# Mutating a minibinder against a Bacillaceae ACB domain-containing protein

The target is an ACB domain-containing protein from Bacillaceae, and the sequence used may represent a single domain of it. Its binding site is a largely helical surface, addressed here by a 94-residue minibinder.

Target sequence: MEQYIEQLTEIFKEWKEKSPFIAECFKKRDRNKAKEPMIYFFHQFLKALFFGNRKMVDEQVFLKWKENVKKLNGLPVNAIERLSFIEEQPDHYQSFIQLSELFSEWEKKSVILFKRKT

Starting binder: MKDEKETKKEDMSEAFRLLRVLFKEFDAENEEDNDEVFDIMFELWNILASGGGDGKEAKKLLKKLEKLIKKVNPKYRPKLKKFYYIMKRLIEAQ

Co-folded model of the target and the binder:
Amino acid sequence: MEQYIEQLTEIFKEWKEKSPFIAECFKKRDRNKAKEPMIYFFHQFLKALFFGNRKMVDEQVFLKWKENVKKLNGLPVNAIERLSFIEEQPDHYQSFIQLSELFSEWEKKSVILFKRKT
Amino acid sequence: MKDEKETKKEDMSEAFRLLRVLFKEFDAENEEDNDEVFDIMFELWNILASGGGDGKEAKKLLKKLEKLIKKVNPKYRPKLKKFYYIMKRLIEAQ
């Protein structure tokens, strides 16, 4: 449990530190500069989904992420459709909006999930 | 029997699916008028996903979308109308 919380916290911290740079890229309409960090944080968010469900992550998770994410008990609302859009359009401003909302929603939900005792 | 909360989740998911499909069709054409329609669809979805906020803004955007549907290429209208009616139903249920 502690290791999953620690890894989640680091992902959320890194997102908060780096997302202003991504926002600036979109403000300047520099989609090319935004693309690499958007793809990076898409994958970081996938990790966060698994860590919040107390599950380990390996590279096979990324290759078939829809199948693996569908099996998770805790997810943000409409996560599969929203993440599919981000994967398809990582350099689009609306993908940044959806990823930002997903990170915020998941941070709040994961706190609740870790407070529940099994 | 589904409750009202689950019905809203299903409607929001279907609306976003329509949005994704239409975005791919619009992006392939790269037309400016399609960008305005798409921005309105996303804003409507985001407002309803966040709890509706001020219902007045959502109603204004819905009315603007209705007008723009008449101006787009007819091939997009079936999916656009479906999105429109889903959003309308959710707004009216608030």

On the target, E81, R82, S84, F85, E88, Q94, I97 and Q98 lie in helices, and V77, N78, Q89 and H92 in loops. The binder meets this surface with its first two helices. Each design is compared with the incumbent, the best design up to that point. All structures and binding effects described here come from computation rather than measurement.

## F16W

Binder F16, in helix 1, packs against target E81, R82, F85 and Q98. Set against the starting design, the F16W variant is predicted to bind far more weakly. No reliable pose emerges, which suggests that the larger indole ring does not fit the space phenylalanine occupies. The starting design remains the incumbent.

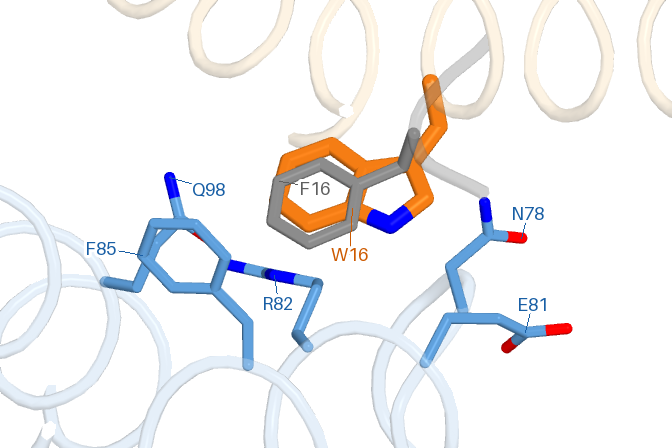
F16W is shown near target E81, R82, F85 and Q98, with the old side chain gray, the new one orange and target residues blue. Each close-up shows one of several predicted models, with close polar atoms joined by dashes; the description keeps to bonds found in a majority of the models.

## S13G

Binder S13, in helix 1, hydrogen-bonds through its backbone to target N78. Under S13G, predicted binding is far better. G13 only grazes target N78 and E81, while the backbone of binder K9 now bonds to N78. Glycine usually destabilizes a helix, but removing the side chain may let this one settle more favorably against the target. S13G becomes the incumbent.

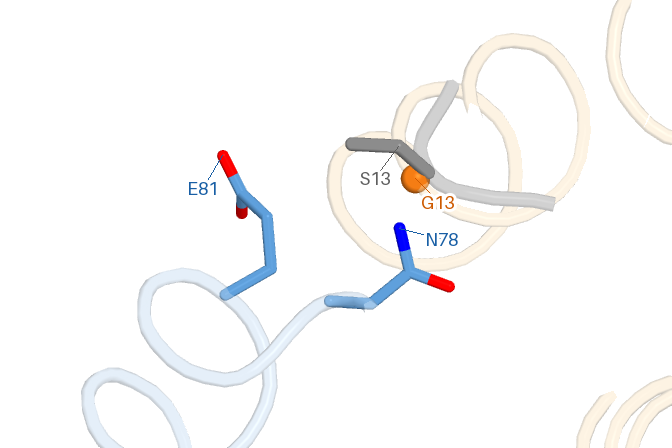
S13G is shown beside target N78 and E81.

## F16W/R20A/D27A

Along binder helix 1, F16 lies against target E81, R82, F85 and Q98, while D27 has no stable contact. Binder R20 forms salt bridges with target E81 and E88 and packs on S84, F85 and E88. F16W/R20A/D27A is computed to be strongly affinity-reducing. The complex cannot be placed with confidence. F16W may suffice to explain this, though the loss of arginine's charge could contribute.

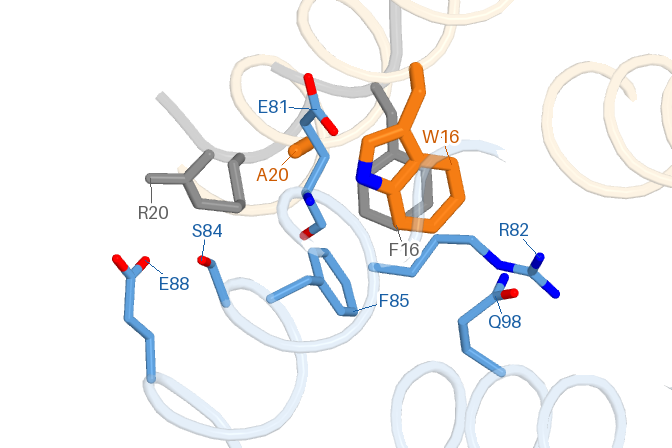
F16W and R20A are shown with target E81, R82, S84, F85, E88 and Q98.

## F16W/F38L/M41A

Here F16W accompanies two mutations in binder helix 2, where F38 rests on target F85 and M41 makes no lasting contact. This variant is predicted to bind much less tightly than the incumbent. It has no dependable pose, and since F16W alone has that effect, little can be inferred about the other two mutations.

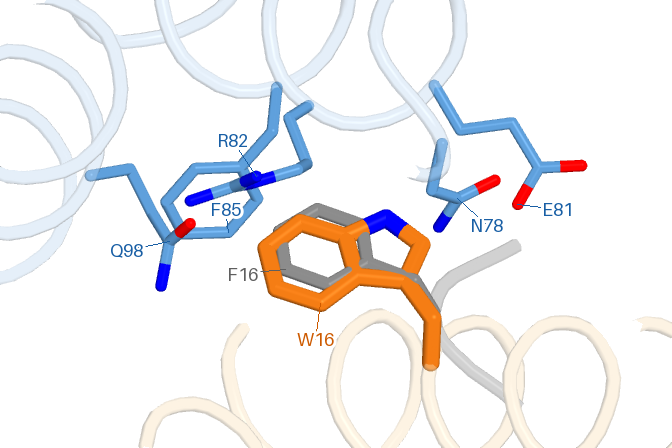
F16W is shown among target N78, E81, R82, F85 and Q98.

## R20A/F23H/A93L

Binder R20 pairs with target E81 and E88, binder F23 in helix 1 packs on target F85, Q89 and H92, and binder A93 in helix 4 has no steady contact. For modelled binding, R20A/F23H/A93L is highly detrimental. A20 merely brushes target F85, and L93 stays unengaged. H23 still meets target F85 and H92 and hydrogen-bonds to Q89. The lost salt bridges and packing at position 20 are a plausible cause, but are not tested separately.

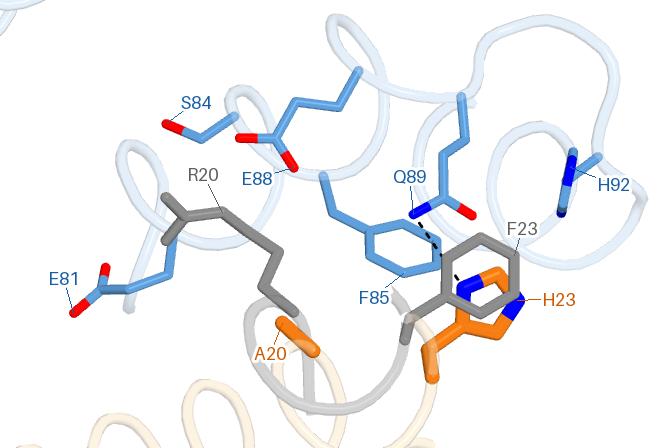
F23H and R20A are shown with target E81, S84, F85, E88, Q89 and H92.

## R20F/F23L/K24M

Binder R20 and K24, both in helix 1, form salt bridges with target E88, and between them binder F23 covers target F85, Q89 and H92. Should the binder carry R20F/F23L/K24M, its affinity is expected to fall sharply. No credible pose results. Removing both positive charges and an aromatic ring probably leaves this acidic patch and its neighboring rings poorly matched.

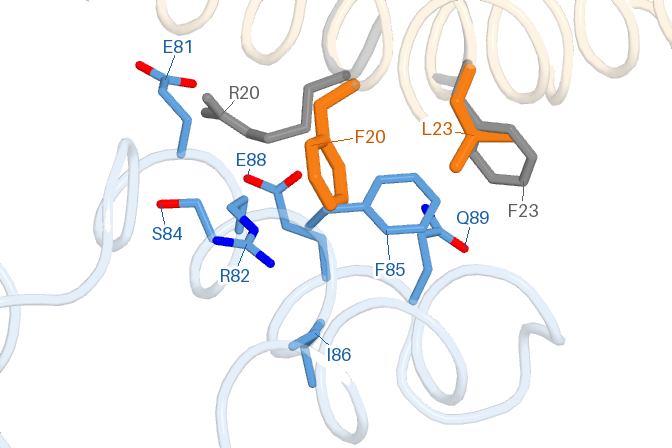
R20F and F23L, laid onto the earlier design's pose, are shown near target E81, S84, F85, E88 and Q89.

## F38L

Binder F38 reaches from helix 2 to target F85. When the F38L variant is set against the incumbent, their predicted binding is indistinguishable. L38 has no persistent target contact, so this ring appears dispensable, perhaps because other binder residues also cover target F85. The mutation is not carried forward.

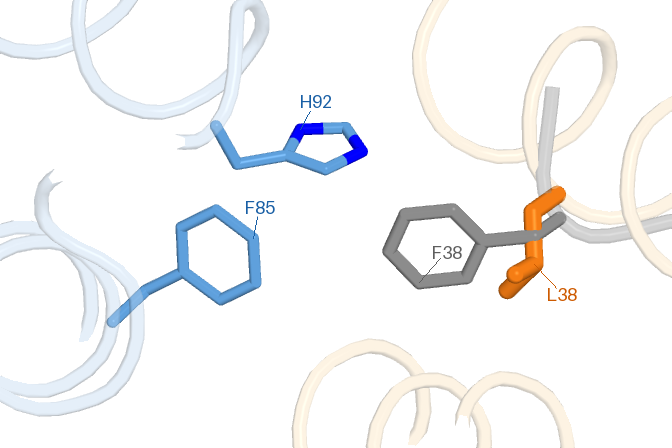
F38L is shown near target F85 and H92.

## M12I

Binder M12, in helix 1, makes only glancing contact with target N78. Under M12I, predicted binding is far worse. I12 lightly touches target V77 and N78, but the bond from binder K9 to N78 disappears. So does the packing of binder R20 on target S84 and of binder K24 on target E88. The β-branched side chain may shift helix 1, spreading a local change along the interface.

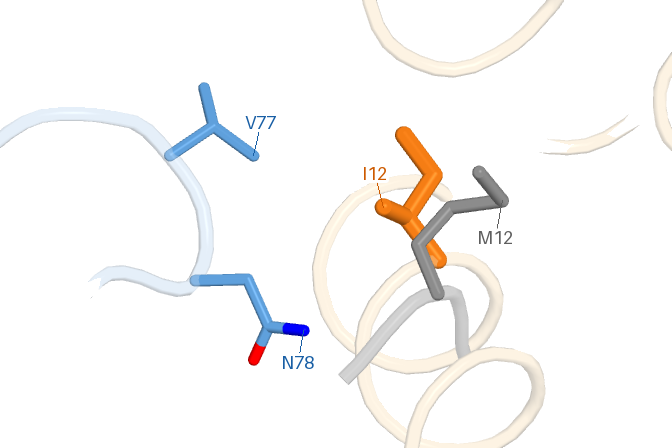
M12I is shown beside target V77 and N78.

## D39N

Binder D39, in helix 2, has no steady partner on the target. D39N is computed to be affinity-neutral. N39 likewise finds no partner, suggesting that the charge here matters little. The incumbent is unchanged.

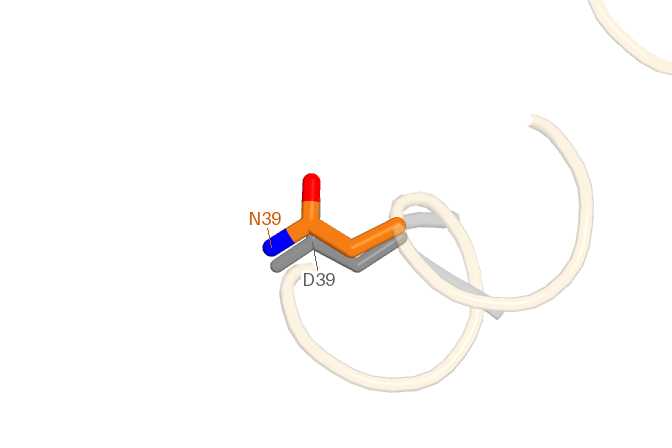
D39N is shown with no target residue close enough to be drawn.

## D11L/F23Y/K24R

In binder helix 1, D11 makes no regular contact, F23 packs on target F85, Q89 and H92, and K24 packs and forms a salt bridge with target E88. The D11L/F23Y/K24R variant is predicted to bind far less tightly than the incumbent.

L11 remains unengaged, Y23 keeps the ring's contacts and hydrogen-bonds to target H92, and R24 hardly reaches target E88. Binder R17 gains a salt bridge to target E81, and binder D39 a hydrogen bond to target Q94. However, binder K9 loses its bond to target N78, and binder R20 its packing on target S84. The new polar contacts seem not to repay these losses, although no single mutation can be blamed.

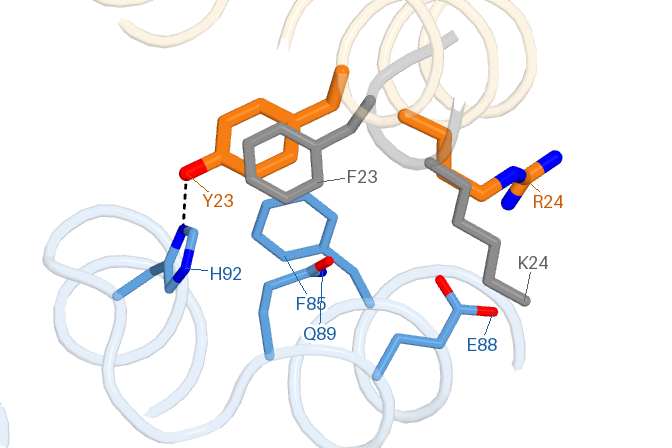
F23Y and K24R are shown with target F85, E88, Q89 and H92.

## F16W on the S13G background

In the incumbent, binder F16 still sits against target E81, R82, F85 and Q98. For predicted binding, F16W alone is severely detrimental. Again no trustworthy pose is obtained, so the nearby glycine apparently does not make room for tryptophan.

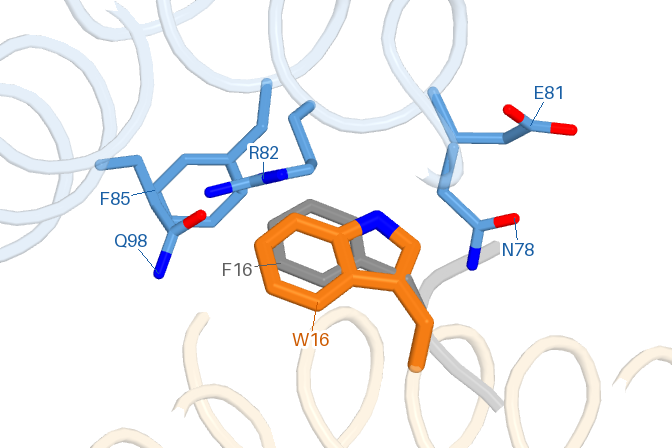
F16W is shown against target N78, E81, R82, F85 and Q98.

## F16W/R20F/F42Y

Binder F16 and R20 both touch target F85, as does F42 from binder helix 2, which also packs on target Q94 and Q98. Should the binder carry F16W/R20F/F42Y, its modelled affinity drops steeply. The pose is unresolved. Additional aromatic bulk does not rescue F16W, whose presence obscures the effects of the other mutations.

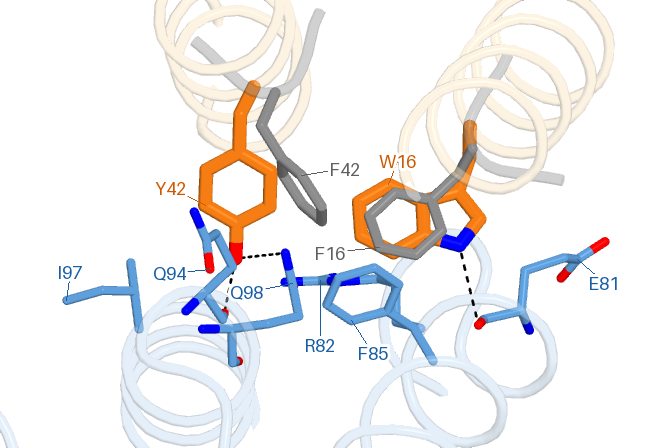
F16W and F42Y are shown with target E81, R82, F85, Q94, I97 and Q98.

## K9L/F23H/N30G

In binder helix 1, K9 bonds through its backbone to target N78, and F23 packs on target F85, Q89 and H92. Binder N30, in a loop, has no stable contact. Set against the incumbent, K9L/F23H/N30G is far inferior in predicted binding, and it yields no convincing pose. F23H has now appeared in two much weaker designs, hinting that a polar ring suits this position poorly, though it is never tested alone.

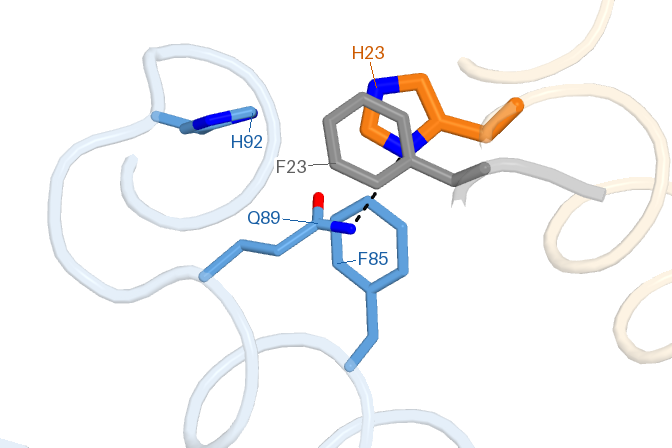
F23H is shown near target F85, Q89 and H92.

## R17N/L18I/V37L

Binder R17, in helix 1, packs on target E81, whereas binder L18 in the same helix and V37 in helix 2 make no steady target contact. Under R17N/L18I/V37L, predicted binding is better. N17 keeps the packing on target E81, I18 and L37 remain unengaged, and binder R20 loses its salt bridge to target E81. These contacts do not explain the gain; altered packing within the binder is one possibility. All three mutations join S13G in the new incumbent.

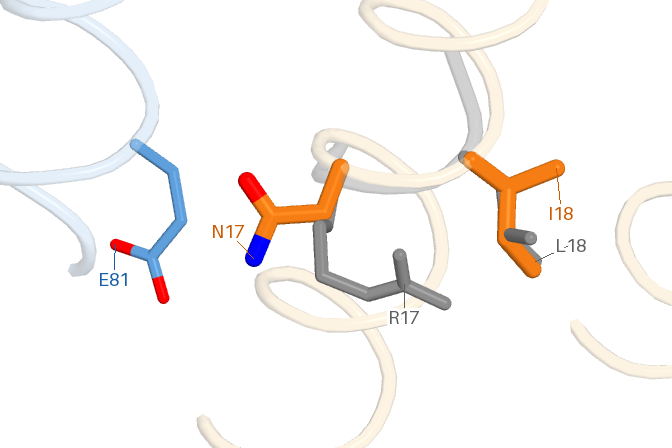
R17N and L18I are shown with target E81.

## K9W/F16H/F23Q

Binder K9 supplies the backbone bond to target N78, while binder F16 and F23 both lie against target F85. K9W/F16H/F23Q is computed to be strongly affinity-reducing. No pose can be assigned with confidence. Making both phenylalanines polar likely weakens the nonpolar cover over target F85, although the bulk of W9 may also interfere.

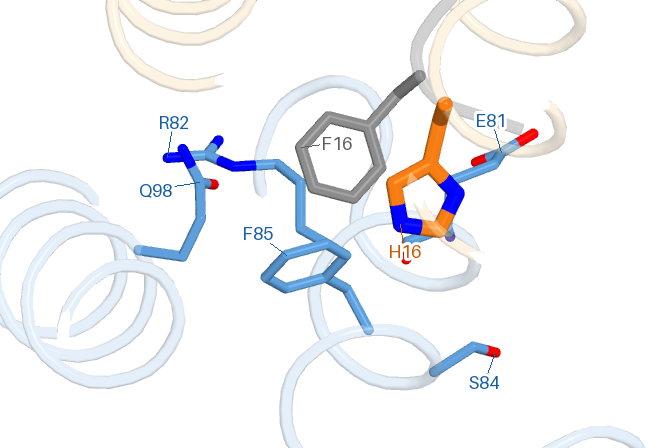
F16H is shown among target E81, R82, S84, F85 and Q98.

## W45Y

Binder W45, in helix 2, packs on target N78 and R82. The W45Y variant is predicted to bind much less tightly than the incumbent. Y45 leaves those partners and only skims target Q94 and Q98. Binder F42 gains packing on target H92, while the hydrogen bonds from binder K9 to target N78 and from binder N46 to target Q98 vanish. The broad indole probably holds the binder in register in a way the smaller ring cannot.

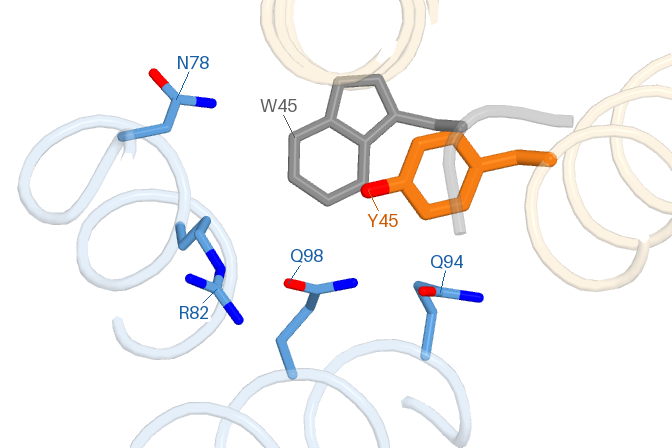
W45Y is shown with target N78, R82, Q94 and Q98.

## K9R/K24R/F42Y

Binder K9 bonds to target N78, binder K24 packs and pairs with target E88, and binder F42 now rests on target F85 and Q94. For modelled binding, K9R/K24R/F42Y is highly detrimental.

R9 retains the backbone bond, and R24 keeps the salt bridge but not the packing. Y42 adds packing on target Q98 and hydrogen bonds to Q98 and the backbone of Q94. Meanwhile, binder N17 no longer packs on target E81, nor binder R20 on target E88. Looser seating of helix 1 may outweigh the new bonds, but the responsible mutation is not identified.

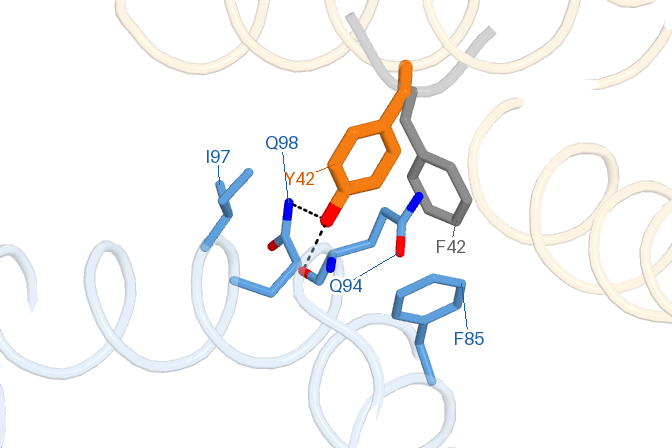
F42Y is shown near target F85, Q94, I97 and Q98.

## M12F/F16L/R20E

Binder M12 grazes target N78, binder F16 packs on target E81, R82, F85 and Q98, and binder R20 forms a salt bridge with target E88. Should the binder carry M12F/F16L/R20E, its affinity is expected to fall greatly. The model offers no reliable pose. A glutamate facing target E88 would be repelled, and the altered shapes at binder positions 12 and 16 may compound this.

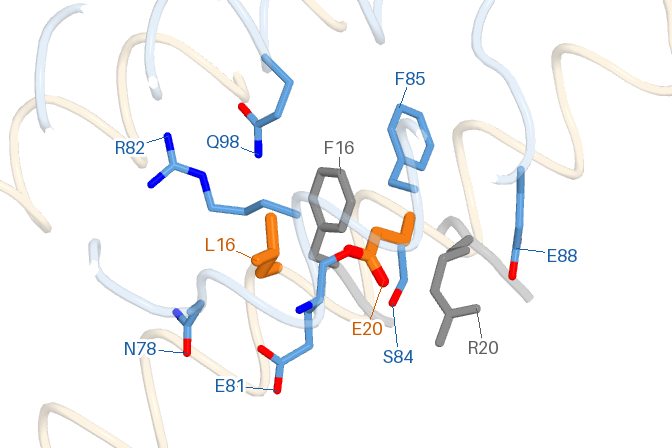
F16L and R20E are shown with target N78, E81, R82, S84, F85, E88 and Q98.

## M12A/F16I/K24L

Binder M12 lies at the edge of target N78, binder F16 against target F85 and its neighbors, and binder K24 in a salt bridge with target E88. Set against the incumbent, M12A/F16I/K24L shows far inferior predicted binding. Its pose is uncertain. Losing both an aromatic ring and a complementary charge could account for this, though the contributions cannot be separated.

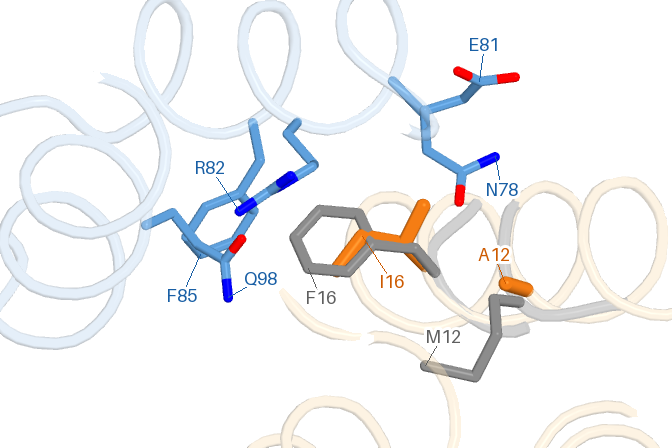
F16I and M12A are shown with target N78, E81, R82, F85 and Q98.

## What the target asks of a binder

The best design overall carries S13G/R17N/L18I/V37L. It has a confidently modelled interface and is predicted to bind far better than the starting design.

Final binder: MKDEKETKKEDMGEAFNILRVLFKEFDAENEEDNDELFDIMFELWNILASGGGDGKEAKKLLKKLEKLIKKVNPKYRPKLKKFYYIMKRLIEAQ

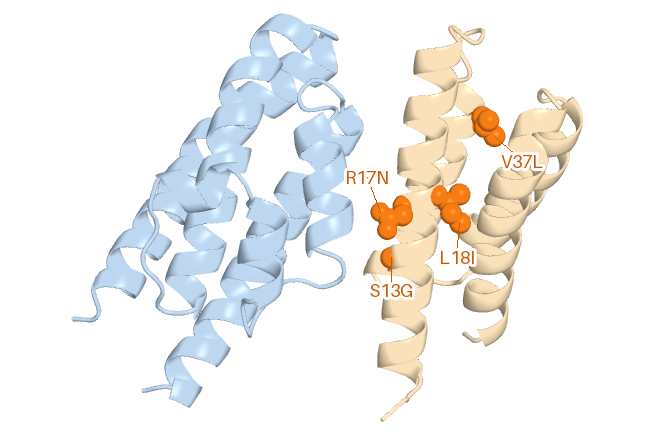
The final complex is shown with the target pale blue, the binder pale orange and the side chains that differ from the start as orange spheres.

The predictions favor aromatic cover of target F85 by binder F16, F23 and F42, with binder W45 against target N78 and R82. The evidence is firmest for F16 and W45, where single aromatic substitutions are very costly. F23 and F42 change only in combinations, and F38 can become leucine without evident penalty.

At the N-terminal end of helix 1, the predictions favor glycine over serine at binder position 13 and methionine over isoleucine at 12, with the K9 backbone bonded to target N78. Binder R20 and K24 supply positive charge opposite target E88, and binder N46 hydrogen-bonds to target Q98. N17, I18 and L37 are favored only as a set.

The predictions argue against tryptophan at binder position 16, tyrosine at 45, combinations that strip the charges facing target E88, and new hydrogen bonds gained at the expense of helix 1 packing.